Biochemist: This site on the human ZAP-70 SH2 domain combines an arginine cluster, hydrophobic patches and loops of mixed charge. How can an antibody Fv satisfy them all?

Target: WYHSSLTREEAERKLYSGAQTDGKFLLRPRKEQGTYALSLIYGKTVYHYLISQDKAGKYCIPEGTKFDTLWQLVEYLKLKADGLIYCLKEAC

Starting design: VH: QVQLVQSGAEVKKPGASVKVSCKASGYTFTYYQMNWVRQATGQGLEWMGWMFPQNGKTGYAQKFQGRVTMTRNTSISTAYMELSSLRSEDTAVYYCARRGILEDDPEDTRGGVWGQGTTVTVSS VL: QSVLTQPPSVSAAPGQKVTISCSGSSSNIGRKYVYWYQQLPGTAPKLLIYSDDKRPSGIPDRFSGSKSGTSATLGITGLQTGDEADYYCGTTDDSPIEALVFGGGTKLTVL

Backbone model:
């Protein structure tokens, strides 16, 4: 699910290609160091959420739960929406 | 430019219901969870619940379960909070608030954008 | 009956420094971001600090946030009479509905 060099527009094209099932997602780095975007499809619309790191290097969605790794954050968001429109399902 | 504009003050009798509206502008209303928070005079903030406009899903605080209903009308970008069986203890200012969790949201909205508040007075 | 514990009041003279504590648990402050809000009389809460220690645009650097373990602290230096307000910490909890939780509020008096 991690894509080391996708832009926002490329992520949308990739998510819209093939089946557009609710909860299909990917993660991508952003230009700003230490930040990432979670791109998620729901109701045939792609939502882009910010993921940032704190000073201790922990990852979260804004106002969300902090984790030591992006993998732990993703696994948590498969179980709880944490302010997202929908839980994560299939990796893209 | 993200704005939440709430309906005007209400005076109600015990046992009645109140429905407060919150009209959103400056953003795509259906993309964001809406929270409702109240504050009684001289007291702290109390979270009541959230509603997600895209699908109408809600999560209510246990204290308000069975008395609160949160809805929306997406065609006019408006959220609603209805509280029934009003008591004098429900006298408060009621706020709607929206989180800024999308990638493009301004940093100063990350902790929330708040409506101006709606005073509800419950008196006999 | 707030989930987060704040002192009910603090006071200090103009120009001085004050801190306001916010005590929670491992299920909230210990693993979630903390927010601080200023509420001037008769107004809606205004965001002062988000993501534990960040200031929104327009908030002066004399306001600061910090976090250690399950406690957070708002610091205010160079106190002004206009800082007289109620101050709230907030976060989310680990419940299935991920409720917003707030401190009981701290009234700051500038003497």
């Amino acid at each position: 699910w991690y894509h080391s060099s996708l832009t926002r527009e490329e992520a949308e094209r990739k998510l819209y290609s093939g089946a557009q099932t609710d909860g299909k997602f990917l993660l991508r780095p952003r230009k700003e160091q230490g930040t990432y975007a979670l791109s998620l499809i729901y109701g045939k619309t792609v939502y882009h959420y910010l993921i940032s790191q704190d000073k201790a290097g922990k990852y979260c969605i804004p106002e969300g739960t902090k984790f030591d790794t992006l993998w732990q954050l993703v696994e948590y968001l498969k179980l709880k929406a944490d302010g997202l429109i929908y839980c994560l399902k299939e990796a893209c | 430019q993200v704005q939440l504009v709430q309906s005007g003050a209400e005076v109600k009798k015990p046992g009645a219901s109140v429905k407060v509206s919150c009209k959103a502008s400056g953003y795509t209303f259906t993309y964001y969870q809406m929270n409702w928070v109240r504050q009684a005079t001289g007291q702290g903030l109390e979270w009541m619940g959230w509603m997600f406009p895209q699908n109408g899903k809600t999560g209510y605080a246990q204290k308000f379960q069975g008395r609160v209903t949160m809805t929306r009308n997406t065609s006019i970008s408006t959220a609603y909070m209805e509280l029934s069986s009003l008591r004098s203890e429900d006298t408060a200012v009621y706020y709607c608030a929206r989180r800024g969790i999308l990638e493009d949201d301004p940093e100063d909205t990350r902790g929330g954008v708040w409506g101006q508040g709606t005073t509800v007075t419950v008196s006999s | 009956q707030s989930v987060l514990t704040q002192p009910p009041s603090v006071s200090a003279a103009p120009g001085q420094k004050v801190t306001i504590s916010c005590s929670g648990s491992s299920s909230n402050i210990g693993r979630k971001y903390v927010y601080w809000y200023q509420q001037l009389p008769g107004t809606a809460p205004k965001l002062l600090i988000y993501s534990d220690d960040k200031r929104p645009s327009g908030i002066p650097d004399r306001f600061s946030g910090s976090k250690s373990g399950t406690s957070a602290t708002l610091g205010i230096t160079g106190l002004q009479t206009g800082d007289e307000a109620d101050y709230y910490c907030g976060t989310t909890d680990d419940s299935p509905i991920e409720a917003l939780v707030f401190g009981g509020g701290t009234k700051l008096t500038v003497l």

Structural biologist: The structures and the verdicts on binding all come from computation, not measurement. H: and L: mark the binder's heavy and light chains, and target residues have no prefix. Numbering is sequential along each chain.

Biochemist: H:Y31 rests against T45 and Y47, and H:F52 against L84 and I85. Is H:Y31->T with H:F52->N harmful or helpful?

Structural biologist: Harmful, the prediction says, so the start remains our baseline. H:T31 keeps only Y47, and H:N52 trades its packing for a hydrogen bond to the I85 backbone. Losing aromatic surface probably hurts, though either edit could be responsible.

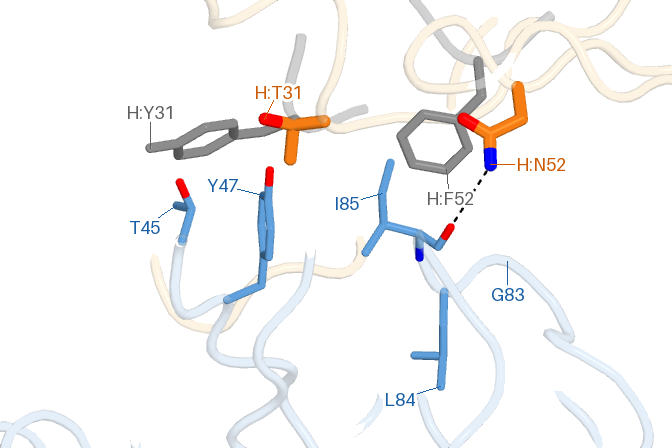
H:Y31->T and H:F52->N near T45, Y47, L84 and I85, with old side chains gray, new ones orange and target residues blue. The close-ups each come from a single predicted structure, whose polar contacts are dashed; the description keeps to bonds found in a majority of the models.

Biochemist: Does H:Y31->N alone, replacing that ring beside T45 and Y47, reduce affinity?

Structural biologist: Yes, predicted affinity decreases. Asparagine only grazes Y47, suggesting that this patch needs a broader side chain.

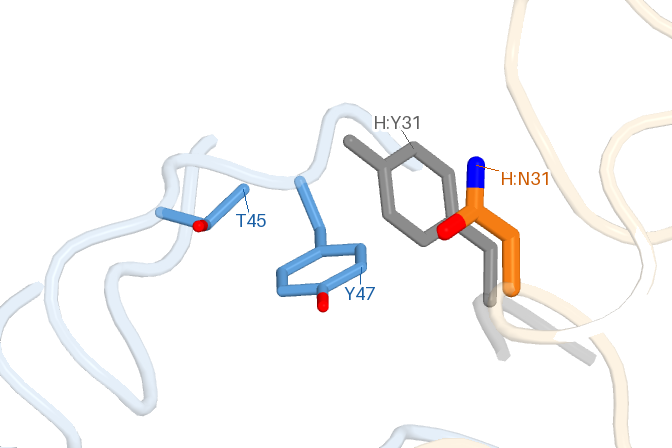
H:Y31->N beside T45 and Y47.

Biochemist: H:L102 touches Y49, while L:Y33 touches C60 and K66. Might H:L102->G with L:Y33->W make a weaker binder?

Structural biologist: Yes, weaker as modelled. Tryptophan adds D54, E63 and G64, but glycine makes little contact, and the salt bridge from H:R99 to E63 disappears. The cost could lie in uncovering Y49, accommodating the larger ring, or both.

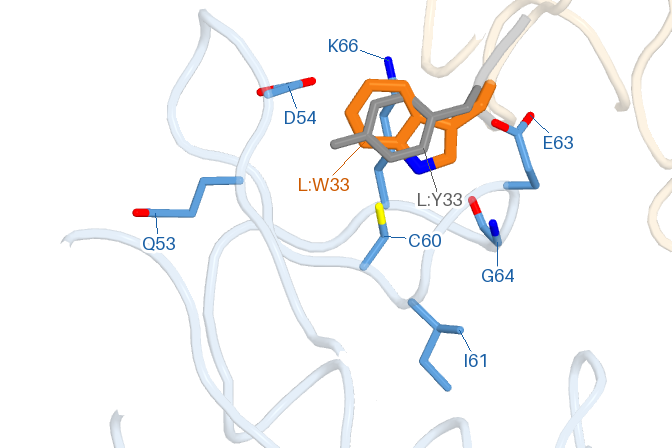
L:Y33->W among D54, C60, E63, G64 and K66.

Biochemist: H:R110 lies against L50 and P62. How would you characterise the impact on the bound state of H:R110->V, together with H:L102->H at the Y49 contact?

Structural biologist: It is predicted to be greatly destabilised. No reliable pose emerges, so I cannot describe new contacts or divide the blame.

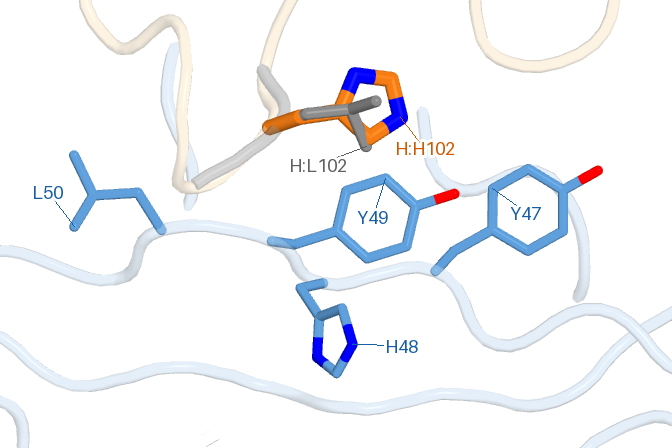
H:L102->H near Y47, H48, Y49 and L50.

Biochemist: L:E98 touches D82 and hydrogen-bonds to its backbone, despite their like charges. How would you describe the impact of L:E98->Y on binding?

Structural biologist: Negligible in the prediction, so the baseline stands. Tyrosine lies along K80, A81 and D82 and bonds to the A81 backbone. Relief of repulsion may be offset by losing the H:R99 salt bridge and the backbone bond between H:I101 and L50.

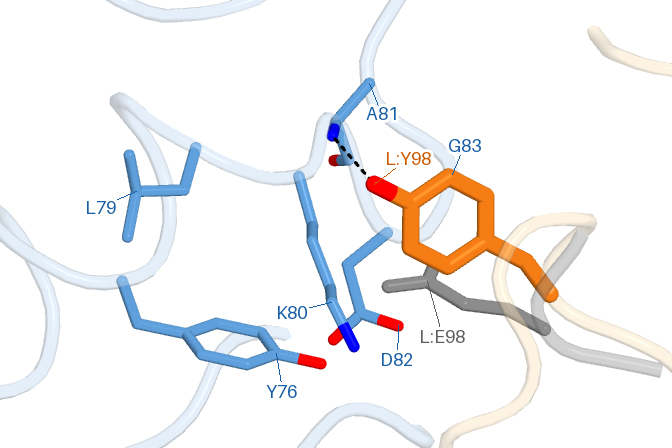
L:E98->Y beside K80, A81 and D82.

Biochemist: Would H:F52->V with H:R110->Y outcompete the baseline? The phenylalanine covers L84 and I85, the arginine L50 and P62.

Structural biologist: No, it is expected to lose badly, and its placement is too uncertain to interpret. Both designs replacing H:R110 fare very poorly, hinting that it matters, but each carries a second edit.

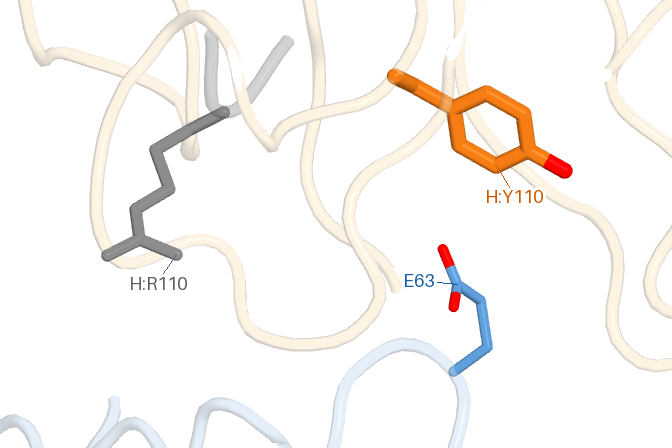
H:R110->Y near E63, with the old binder superimposed on the new pose.

Biochemist: H:E103 forms salt bridges with R8, R28 and R30. Is H:E103->D, with H:L102->M over Y49, harmful or helpful?

Structural biologist: Harmful, by the prediction. Methionine still touches Y49. Aspartate keeps the bridges to R8 and R28, but holds R30 only through a backbone hydrogen bond. It may be too short to engage all three charges, although methionine could also contribute.

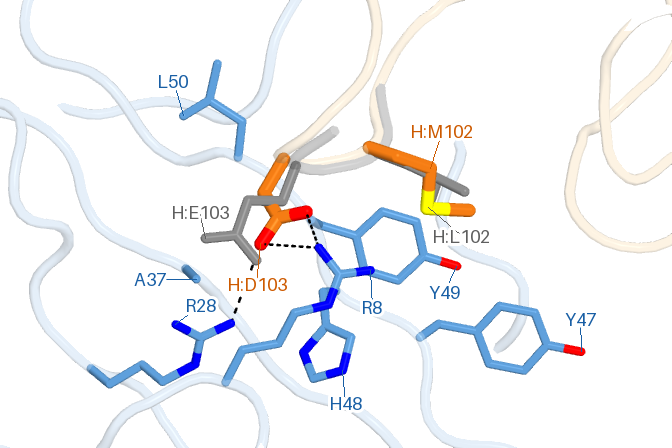
H:E103->D and H:L102->M with R8, R28, H48 and Y49.

Biochemist: H:Q33 just brushes G83, and H:N55 hydrogen-bonds to Y42. Does H:Q33->L with H:N55->M reduce affinity?

Structural biologist: Yes, computed affinity falls sharply. Both edits replace polar amides with hydrophobic groups, but without a trustworthy pose the cause stays open.

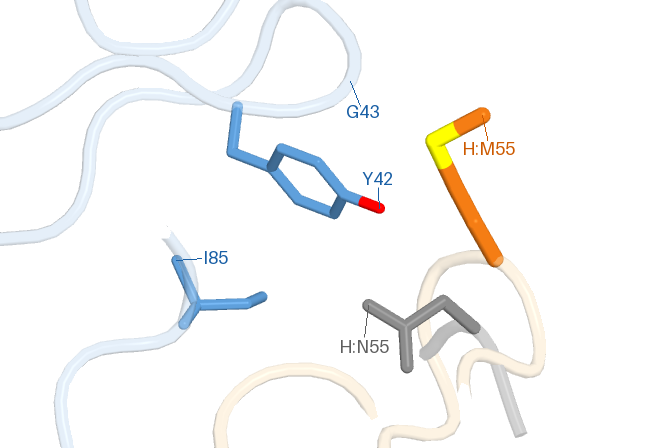
H:N55->M near Y42 and I85.

Biochemist: H:I101 sits among Y49, P62 and G83, and L:T92 bonds to the E63 backbone. I wonder whether H:I101->L with L:T92->W weakens binding.

Structural biologist: It is predicted to be stronger, in fact, and both edits enter the baseline. Leucine retains those neighbours and the backbone bond to L50, and adds E63. Tryptophan both leans on E63 and hydrogen-bonds to it. Enclosing that glutamate while offering it a donor may explain the pair's gain.

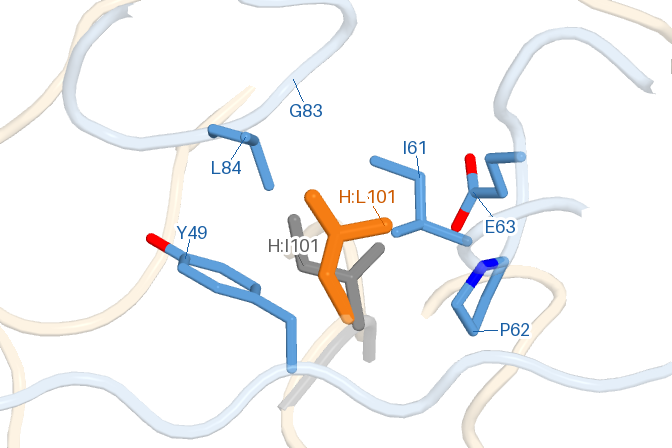
H:I101->L among Y49, P62, E63 and G83.

Biochemist: What does L:W92->Y, at that same E63 contact, do to the bound state?

Structural biologist: The modelled complex is destabilised, so tryptophan stays. Tyrosine also touches E63 and bonds to it, so the contacts don't explain the difference. Perhaps the larger indole fills the space better.

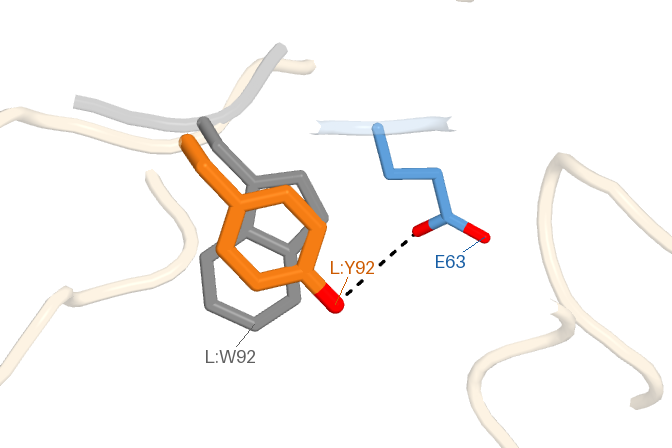
L:W92->Y beside E63.

Biochemist: H:N55 bonds to Y42, and L:D53 forms a salt bridge with K55. What is the impact on binding of H:N55->I with L:D53->Q?

Structural biologist: Negative, according to the prediction. Isoleucine still touches Y42 and glutamine K55, but the hydrogen bond and salt bridge are gone. Simple packing seems a poor substitute for at least one of them.

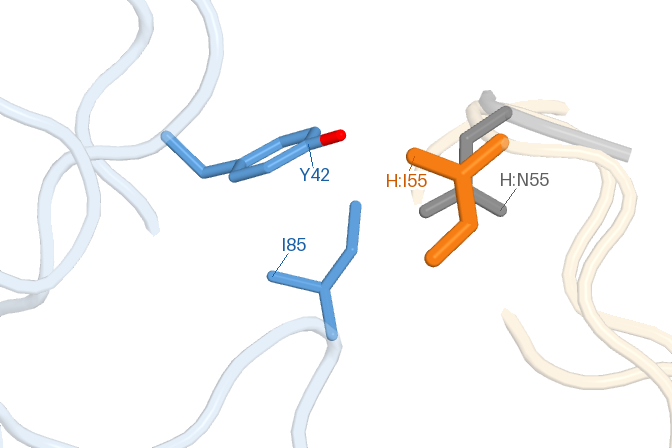
H:N55->I beside Y42 and I85.

Biochemist: In this baseline, L:Y33 bonds to S52 and lies against D54, C60 and K66. Would L:Y33->N compete better for the target?

Structural biologist: Yes, it is expected to, and it becomes the baseline. Asparagine gives up the ring's contacts for a hydrogen bond to K66, while H:L101 shifts from P62 to I61. A small polar group may suit these charged surroundings better, which also fits the earlier design with tryptophan here.

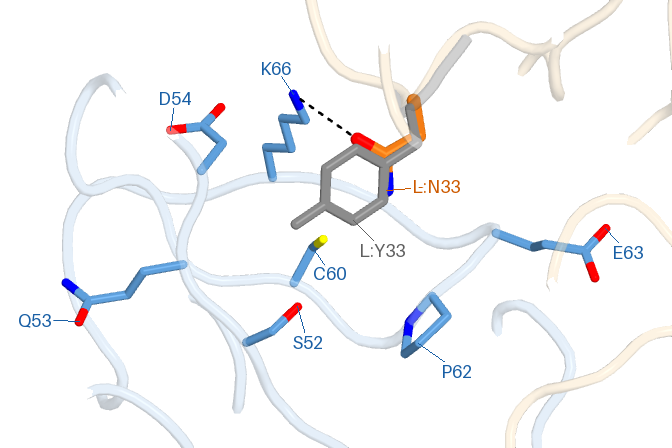
L:Y33->N among S52, D54, C60 and K66.

Biochemist: H:Y31 still covers T45 and Y47, and H:G100 makes a backbone hydrogen bond to E63. Is H:Y31->F with H:G100->N harmful or helpful?

Structural biologist: Slightly helpful, as computed, and both are kept. Phenylalanine preserves both contacts, suggesting that the hydroxyl is dispensable. H:N100 loses the E63 bond and scarcely reaches P62. The contacts offer no clear reason for the gain, and neither edit can claim it alone.

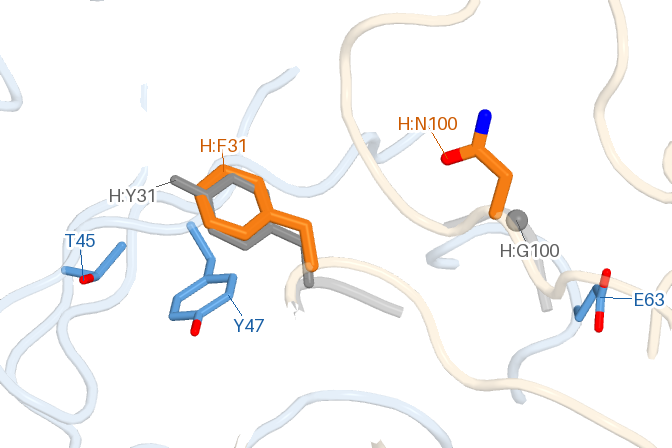
H:Y31->F and H:G100->N with T45, Y47 and E63.

Biochemist: Does H:L102->Y, replacing the leucine against Y49, reduce affinity?

Structural biologist: Yes, predicted affinity slips slightly, so leucine stays. Tyrosine spans Y47, H48 and Y49 and bonds to the H48 backbone, but H:L101 loses contact with E63, and H:E103 with A37. The ring may gain its contacts at its neighbours' expense.

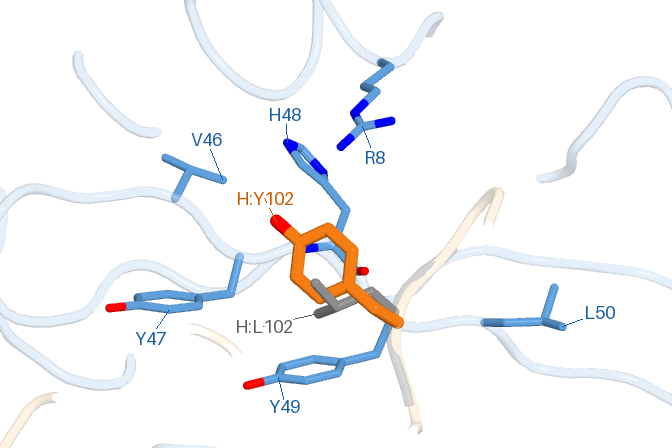
H:L102->Y along Y47, H48 and Y49.

Biochemist: Which design is best overall?

Structural biologist: The one carrying H:Y31->F, H:G100->N, H:I101->L, L:Y33->N and L:T92->W. It is predicted to bind far better than the start, with a confidently modelled interface.

Final design: VH: QVQLVQSGAEVKKPGASVKVSCKASGYTFTFYQMNWVRQATGQGLEWMGWMFPQNGKTGYAQKFQGRVTMTRNTSISTAYMELSSLRSEDTAVYYCARRNLLEDDPEDTRGGVWGQGTTVTVSS VL: QSVLTQPPSVSAAPGQKVTISCSGSSSNIGRKNVYWYQQLPGTAPKLLIYSDDKRPSGIPDRFSGSKSGTSATLGITGLQTGDEADYYCGTWDDSPIEALVFGGGTKLTVL

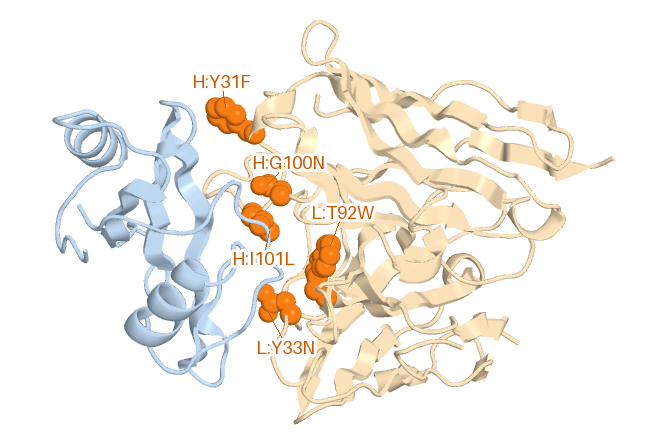
The whole final complex, with the target pale blue, the binder pale orange and side chains that differ from the start as orange spheres.

Biochemist: So what does this target want from a binder?

Structural biologist: The predictions favor a heavy-chain CDR3 that presents glutamate at H:103 to R8, R28 and R30, holds leucines at H:101 and H:102 against Y49, and makes backbone bonds to H48 and L50. They favor an aromatic ring at H:31 over T45 and Y47, tryptophan at L:92 joining H:R99 around E63, and a small polar asparagine at L:33 facing K66.

On the evidence of paired edits only, they also support keeping H:F52 on I85, H:N55 bonded to Y42, H:R110 on P62 and L:D53 opposite K55, and they discourage shortening H:E103. Single edits argue against asparagine at H:31, tyrosine at L:92 and, mildly, tyrosine at H:102, where touching more of the target brings no predicted benefit.